# Side-chain replacements in a minibinder against HisH

A tryptophan on a β-strand marks the site addressed here on HisH, a subunit of imidazole glycerol phosphate synthase. Beside it runs a loop carrying a methionine and two prolines, and a 67-residue minibinder is modelled across both features.

Target sequence: MLSGLKMDRRIGVIDLGVGNFSSVVNLIRRLGANAELLSLECDLEEFDLVILPGVGAFDTAMQIINSSSLRQRLEAYVSLPGNVFVGICLGMQILSNGSEEGKLDGLGMIPGYVKKFNFTGCDTKLPVPHMGWNRVEFKQLPFSENWDEPGRFYFVHSYHFECDEEYILSKTVYGSSFISAVRNKNIFGFQFHPEKSGKNGMALFKSVLELSCV

Starting binder sequence: GIDDLDLSEDDKATYREAVELFVRVYKEQGVTSDEQLRQGFLAQFGMLPPDEFAALYAEMMRQYRAQ

A model of the two together, with the target as the first chain:
């Protein structure tokens, strides 16, 4: 039996046209929850949790969101405290105010800015992008008791989120410390890919699903 | 090889994708030095268990040297 999960909870996964949305849907279904793939026109109102996975360019994602009614529907969705919204990888980065990668504003749901990794002036020869498995140190997630040590997750990104301490959910070290997960009330962002992180990814999403229980 | 690891098929698939990405990125950057490849791979995969690291490293080298 899934701890605290109900089989009738509705979870929506938004398809921006690119990304690994099938792996996210499969992960949720393996946890015993009901996951649906959402088009850009789908109503969000009936979903207990909405997930926005994404890969690719910051401006491409924001252009799609801004040229449809999706932006307004997301803003309305997150305004209700019982709703939970999760951005994965690019989906996390667009929660910010903007990015060095692009010229468009982000969603502005988590105040912050996205910057490219820069190891100039450091005596390290770390490659960009950061790609591979790395440890995530969570500060505020109460349901992470089922993690394998060392708590590794799969990353692939050239840019990283910067924000005030109150929004930081986790940090990771790649040369220096960077923010690997963020939270603002009912809004979560994960820079890594839980859907590709094995048991740790499943444990994380189980915790997120339990937080969406009312 | 990766196929011989005691892992789920999903985990093996993720490992294959990660190696393919590494190879593509480093070829695009023009890296030809074995030492640079080793250092880059260690920096990004070095926290994996030793047997898994060794399997991925061997697969990376095979793909990198293939034409």
């Amino acid at each position: 039996m899934l701890s605290g999960l109900k089989m009738d909870r509705r979870i929506g996964v938004i398809d921006l046209g690119v990304g690994n949305f099938s792996s996210v849907v499969n992960l949720i279904r393996r946890l015993g929850a009901n996951a649906e793939l959402l088009s850009l026109e789908c109503d969000l109102e009936e979903f207990d949790l909405v997930i926005l996975p994404g890969v690719g360019a910051f401006d491409t994602a924001m252009q799609i969101i801004n040229s449809s009614s999706l932006r307004q529907r997301l803003e309305a969705y997150v305004s209700l405290p019982g709703n939970v919204f999760v951005g994965i990888c690019l989906g996390m980065q667009i929660l910010s105010n903007g990015s060095e990668e692009g010229k468009l504003d982000g969603l502005g749901m988590i105040p912050g800015y996205v910057k490219k990794f820069n190891f100039t002036g450091c005596d390290t020869k770390l490659p960009v992008p950061h790609m591979g498995w790395n440890r995530v140190e969570f500060k505020q997630l109460p349901f992470s008791e089922n993690w394998d040590e060392p708590g590794r997750f799969y990353f692939v990104h050239s840019y990283h989120f910067e924000c005030d301490e109150e929004y930081i959910l986790s940090k990771t070290v790649y040369g220096s410390s960077f923010i690997s997960a963020v939270r603002n009330k009912n809004i979560f962002g994960f820079q890594f890919h839980p859907e590709k992180s094995g048991k740790n990814g499943m444990a994380l999403f189980k915790s997120v699903l339990e937080l969406s229980c009312v | 090889g990766i196929d011989d690891l005691d892992l789920s098929e999903d985990d093996k698939a993720t490992y294959r994708e990660a190696v393919e990405l590494f190879v593509r990125v480093y070829k695009e950057q023009g890296v030809t030095s074995d030492e640079q490849l080793r250092q880059g791979f260690l920096a990004q995969f070095g926290m994996l268990p030793p047997d898994e690291f060794a399997a991925l490293y061997a697969e990376m080298m095979r793909q990198y040297r293939a034409q």

In the starting design, binder residues T14, Y15, A18, F45, M47 and L48 surround the tryptophan, target W133. Binder L21, F22, V25, Y26 and Q44 gather around the methionine, target M131. All structures and outcomes are computed, with each verdict resting on the score of a predicted interface and not on an experiment. Each candidate is made from and compared with the parent, the best design up to that point.

1. L48E lowers predicted affinity, and the parent is kept. The leucine, in a binder loop, rests against target W133, whereas glutamate gives up that contact and makes a backbone hydrogen bond to target R152. Neighbouring binder M47 also loses its packing against target R135 and R152. A charged group is probably a poor substitute for nonpolar cover on the indole ring.

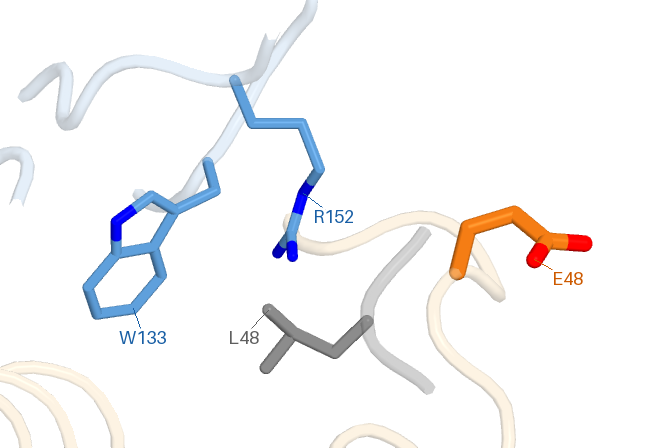
L48E beside target W133 and R152, with the old side chain in gray, the new one in orange and target residues in blue. The close-ups each come from a single predicted structure, whose polar contacts are dashed; the text counts only contacts that most of the models share.

2. A18I scores below the parent and is dropped. Alanine in helix 1 fits against target W133 and Y154. Isoleucine keeps Y154 but meets M131 in place of W133, and binder Y26 loses contact with M131. The branched side chain appears too bulky to preserve the original fit.

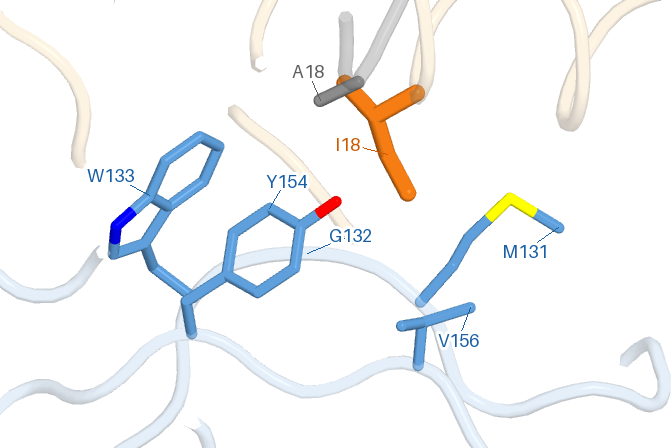
A18I with target M131, G132, W133, Y154 and V156.

3. E17D with F22Y leaves predicted affinity essentially unchanged, and neither is adopted. Both lie in helix 1. The shorter aspartate loses the salt bridge to target K196, while tyrosine lies against target M131 as phenylalanine does. Binder Q44 also loses its hydrogen bond to the backbone of target P129. Unless opposing effects cancel, both conservative replacements are tolerated.

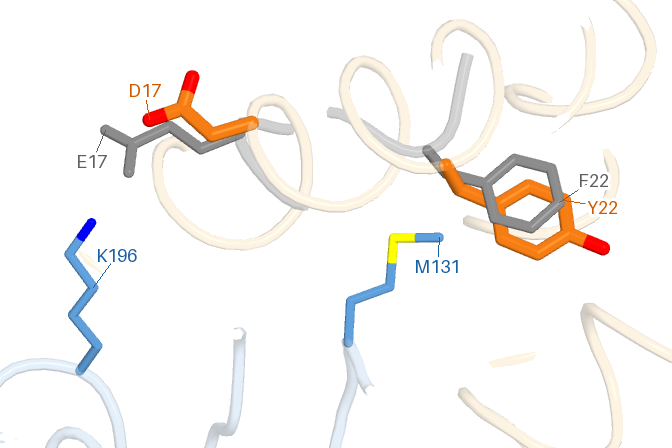
E17D and F22Y with target M131 and K196.

4. V25W gives a poorer predicted binder, so valine stays. Tryptophan extends this helix 1 position from target M131 to P127 as well. However, binder Y26 leaves M131, and binder Q29 and Q44 lose their hydrogen bonds to the target backbone at V128 and P129. The large ring seems to gain its contact at the expense of its neighbours.

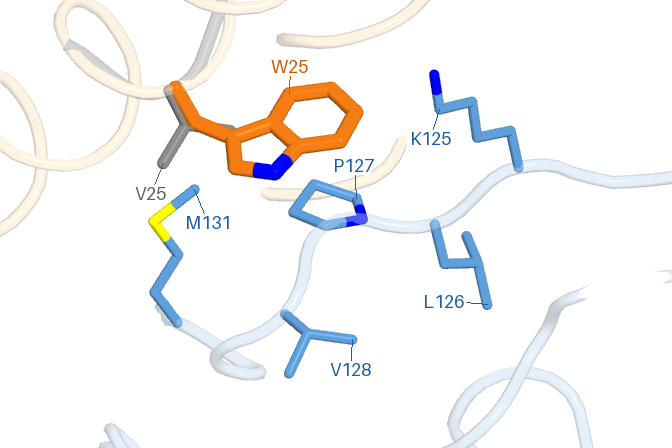
V25W with target K125, L126, P127, V128 and M131, the old binder superimposed on the new pose.

5. With D10Y and Q44R together, the modelled interface deteriorates, and the parent stands. In helix 1, tyrosine exchanges a salt bridge with target R30 for packing against target S23. In helix 2, arginine retains contact with target P127, M131 and Y174, loses the hydrogen bond to P129 and gains a main-chain bond with W133. Binder Q29 no longer bonds to target V128. The cost cannot be assigned to either replacement alone.

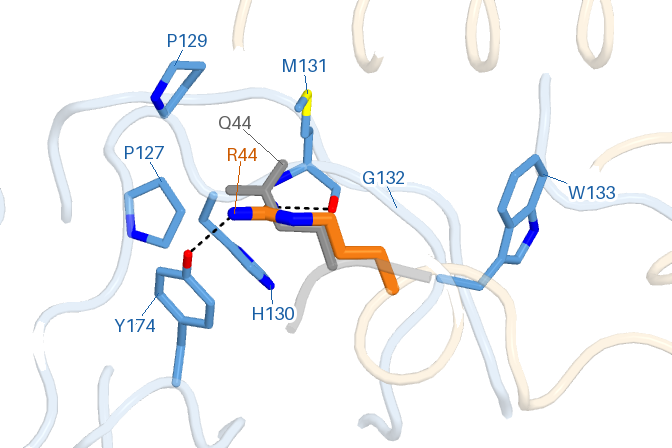
Q44R among target P127, P129, H130, M131, G132, W133 and Y174.

6. V25R decreases predicted affinity sharply and is discarded. Arginine reaches target P127 and P129 and hydrogen-bonds to the P129 backbone, but abandons valine's contact with M131. Binder Y26, Q29 and Q44 each lose an interaction with the same target loop. Taken with V25W, this suggests that the position suits a compact nonpolar side chain.

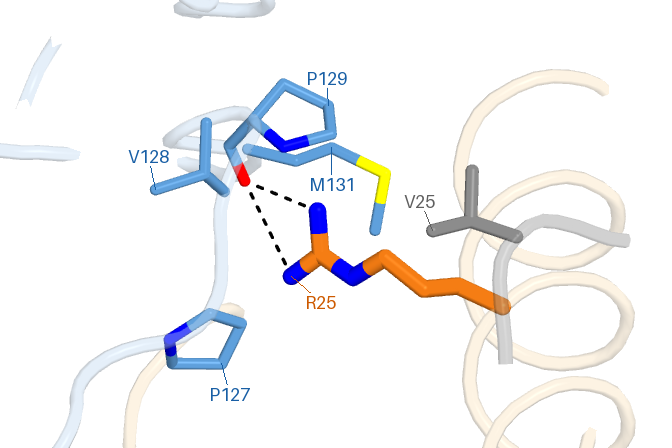
V25R beside target P127, V128, P129 and M131.

7. Q44H with M47L increases predicted affinity, and this candidate becomes the parent. Histidine keeps glutamine's packing against target P127 and M131 and now packs against Y174. Hydrogen bonds to P129 and Y174 give way to one with the M131 backbone and a main-chain bond with W133. In the binder loop, leucine retains methionine's contacts with target W133, N134, R135 and R152, though not P150. The gain comes despite loss of the bond from binder Q29 to target V128. The imidazole may fit the target loop better, but the two contributions are not separated.

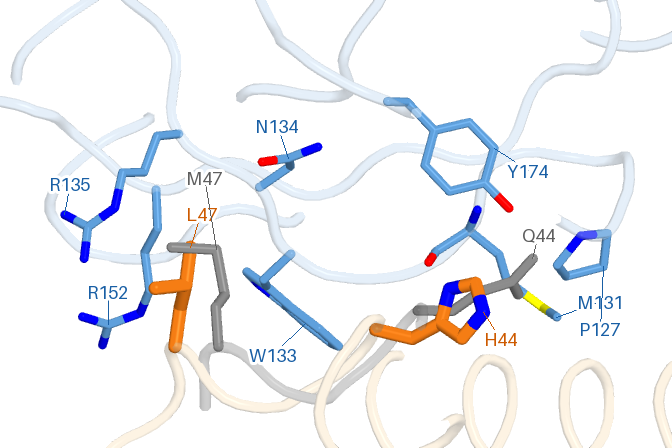
Q44H and M47L with target P127, M131, W133, N134, R135, R152 and Y174.

8. F45M is superior by the score and is carried forward. Both side chains lie against target W133 from helix 2. Relative to the parent, binder L21 gains packing against target V156, a contact also seen in the starting design. Flexible methionine may let the helices settle more closely around the indole, although the contacts alone do not establish this.

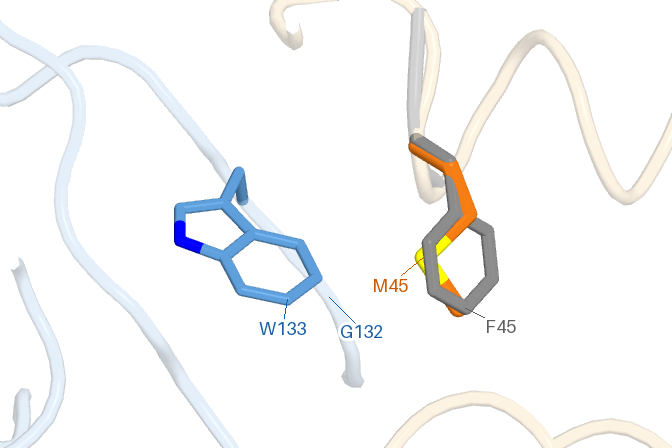
F45M next to target G132 and W133.

9. S8P scores level with the parent and is not retained. The serine, in a binder loop, has no persistent target contact, and proline only grazes target R30. The position is probably too peripheral for this change to matter.

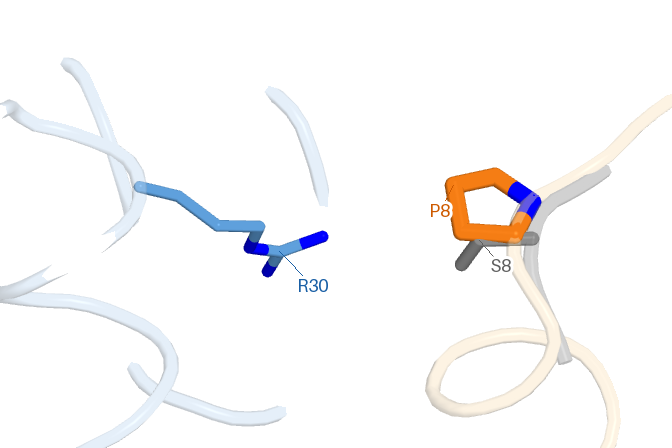
S8P near target R30.

10. F22R with Q29A gives a much poorer predicted binder, and both are rejected. In the parent's helix 1, F22 lies against target M131 and Q29 just brushes target P127. The candidate cannot be placed reliably on the target, so its contacts are unknown. Putting a charge into the nonpolar cluster around M131 is a plausible cause, but F22R is not tested alone.

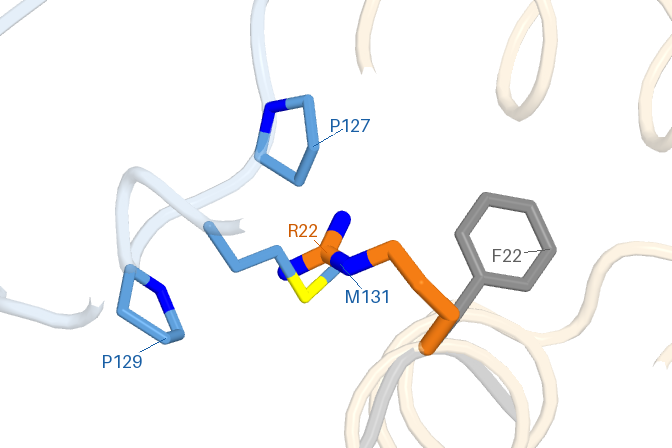
F22R with target P127, P129 and M131, the candidate superimposed on the parent's pose.

11. E17D, now on its own, makes no appreciable difference to predicted affinity, and the parent remains. Aspartate loses glutamate's hydrogen bond to target Y154 and its salt bridge with K196, while binder D10 gains a hydrogen bond to target N26. The lost interactions apparently contribute little on balance, as is common for polar contacts that compete with water.

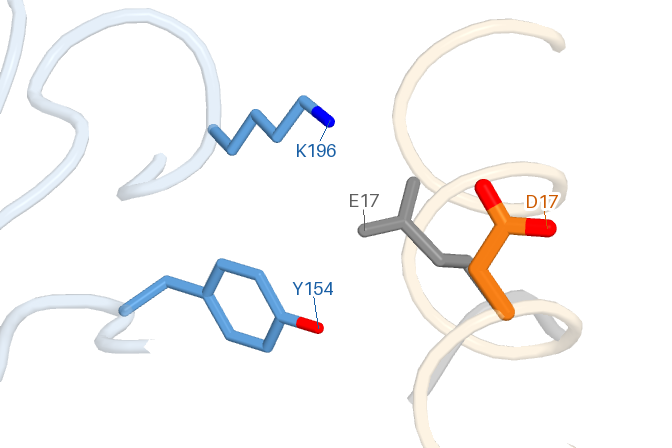
E17D with target Y154 and K196.

12. L21P scores far below the parent and is set aside. Leucine packs against target M131 and V156, whereas proline makes only glancing contact with these residues and Y154. Binder T14 also loses its packing against target W133 and Y154. Proline lacks the amide hydrogen needed within a helix, so it likely distorts helix 1 as well as removing nonpolar surface.

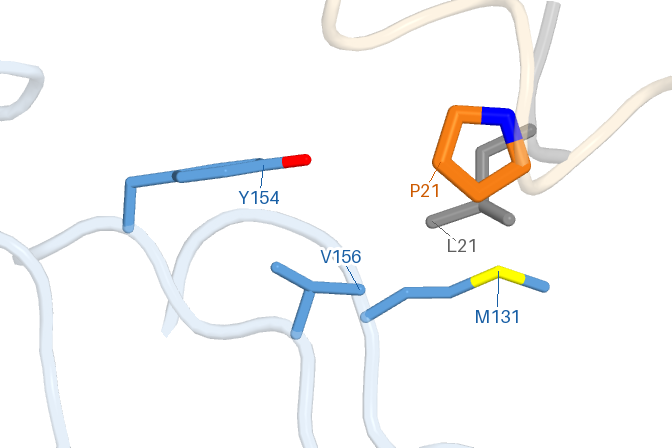
L21P facing target M131, Y154 and V156.

13. With L47R the modelled interface deteriorates markedly, so leucine is kept. Leucine spans target W133, N134, R135 and R152, but arginine retains only N134, to which it adds a hydrogen bond. Lost packing probably accounts for the decline, perhaps compounded by repulsion from the two target arginines.

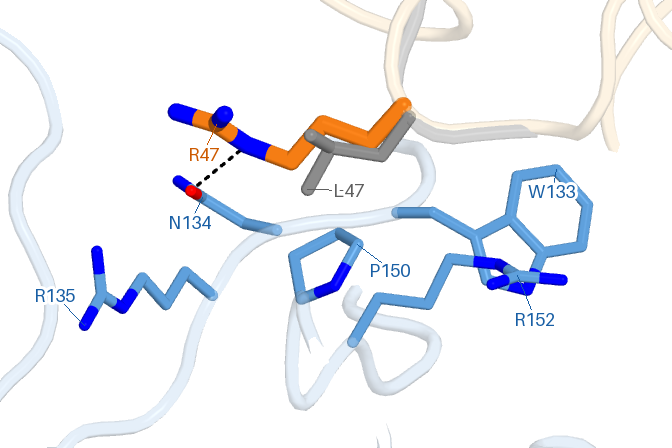
L47R with target W133, N134, R135, P150 and R152.

14. A43I yields a better predicted binder, which becomes the parent. Alanine in helix 2 makes no lasting contact with the target, whereas isoleucine reaches target L126. Binder E17 also gains packing against target Y154. The larger side chain appears to extend the hydrophobic interface without displacing existing contacts.

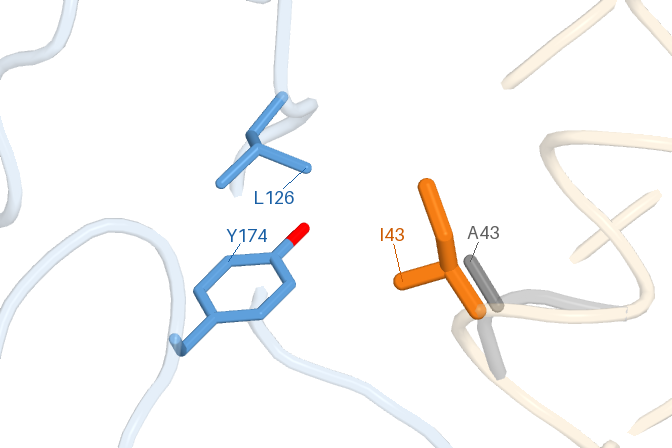
A43I beside target L126 and Y174.

15. M45F with L47G is far inferior by the score, and the parent is unchanged. Phenylalanine still meets target W133, but glycine gives up leucine's broad packing and keeps only a faint contact with target R152. Binder E17 disengages from target Y154. Both replacements probably contribute, since one reverses the gain of candidate 8 and the other removes a well-packed side chain.

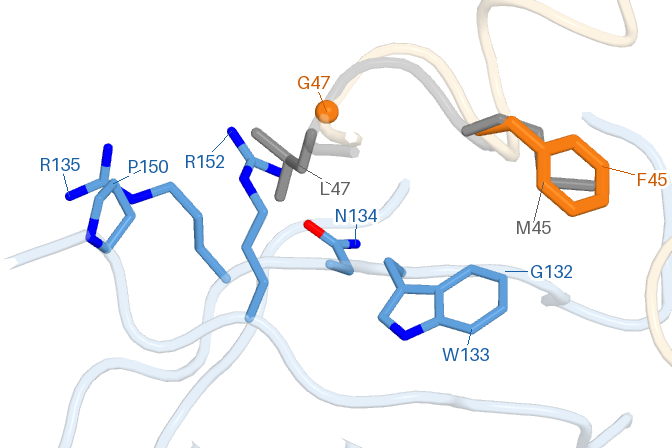
M45F and L47G with target G132, W133, N134, R135, P150 and R152.

16. F22L causes a large decrease in predicted affinity and is not adopted. Leucine still contacts target M131, and binder I43 gains target P127, but binder E17 loses target Y154 and binder H44 loses target Y174. These shifts do not fully explain the size of the effect. Given the apparent tolerance of tyrosine in candidate 3, the position seems to need an aromatic ring, with hydrophobicity alone being insufficient.

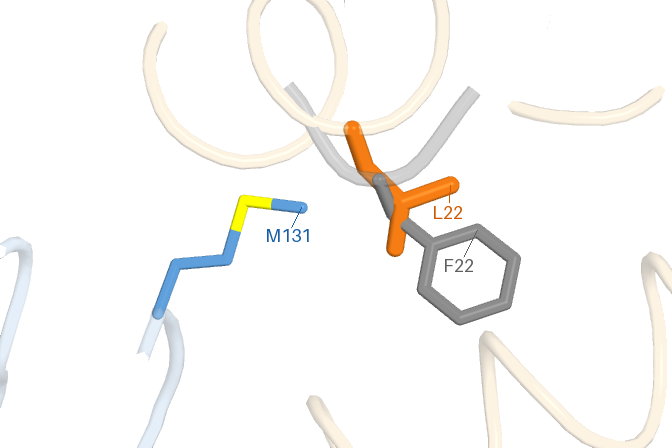
F22L against target M131.

17. H44M with L47D scores far below the parent, and neither is kept. Methionine contacts target M131 and G132 and preserves the main-chain bond with W133, but loses P127, Y174 and the hydrogen bond to the M131 backbone. Aspartate forms a salt bridge with target R135 and still touches R152, yet leaves W133 and N134. Binder E17 again loses target Y154. The new charge pair evidently does not offset the losses, whose individual shares are unknown.

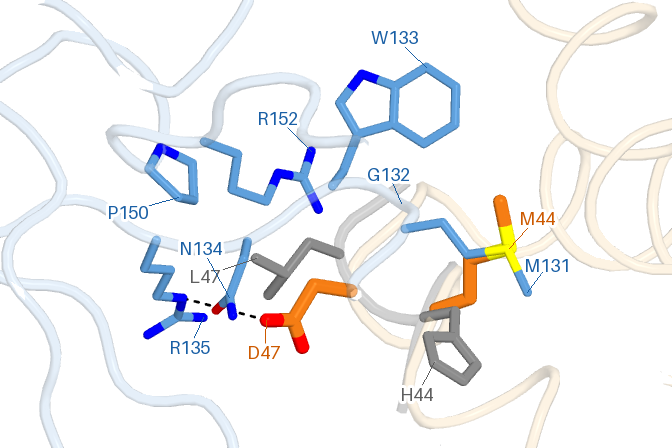
H44M and L47D with target M131, G132, W133, N134, R135, P150 and R152.

18. H44R reduces predicted affinity, so histidine is retained. Arginine keeps target P127, M131 and the main-chain bond with W133, but loses Y174 and bonds to the backbone of P129 in place of M131. Binder V25 and Y26 come away from target M131, and binder I43 from target L126. The longer, charged side chain seems to disturb packing along the target loop.

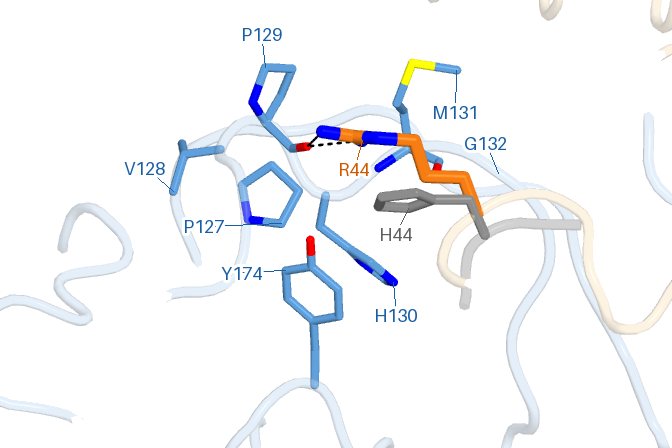
H44R among target P127, V128, P129, H130, M131, G132 and Y174.

The best design overall is candidate 14, which carries A43I, Q44H, F45M and M47L. It scores far above the starting design, and its interface is predicted with confidence.

Final binder sequence: GIDDLDLSEDDKATYREAVELFVRVYKEQGVTSDEQLRQGFLIHMGLLPPDEFAALYAEMMRQYRAQ

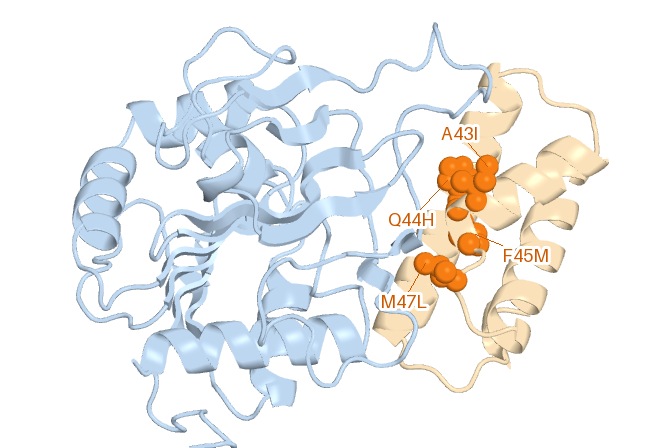
The final complex, with the target in pale blue, the binder in pale orange and side chains that differ from the start as orange spheres.

The predictions favor a binder that encloses target W133 and M131 in closely fitted, largely nonpolar side chains. Around W133, binder T14 and Y15 are joined by a small residue at 18, methionine in preference to phenylalanine at 45, and leucines at 47 and 48. Around M131, binder Y26 is best accompanied by leucine at 21, an aromatic ring at 22 and compact valine at 25. Histidine at binder position 44 combines ring packing with hydrogen bonding to the target backbone, and isoleucine at 43 extends the interface to target L126.

The predictions disfavor extra bulk at binder positions 18 and 25, proline at 21, loss of the ring at 22, and the charged replacements tried at 25, 44, 47 and 48. The salt bridge from binder E17 appears dispensable, and new hydrogen bonds or salt bridges are not expected to raise affinity here when they come at the cost of central packing.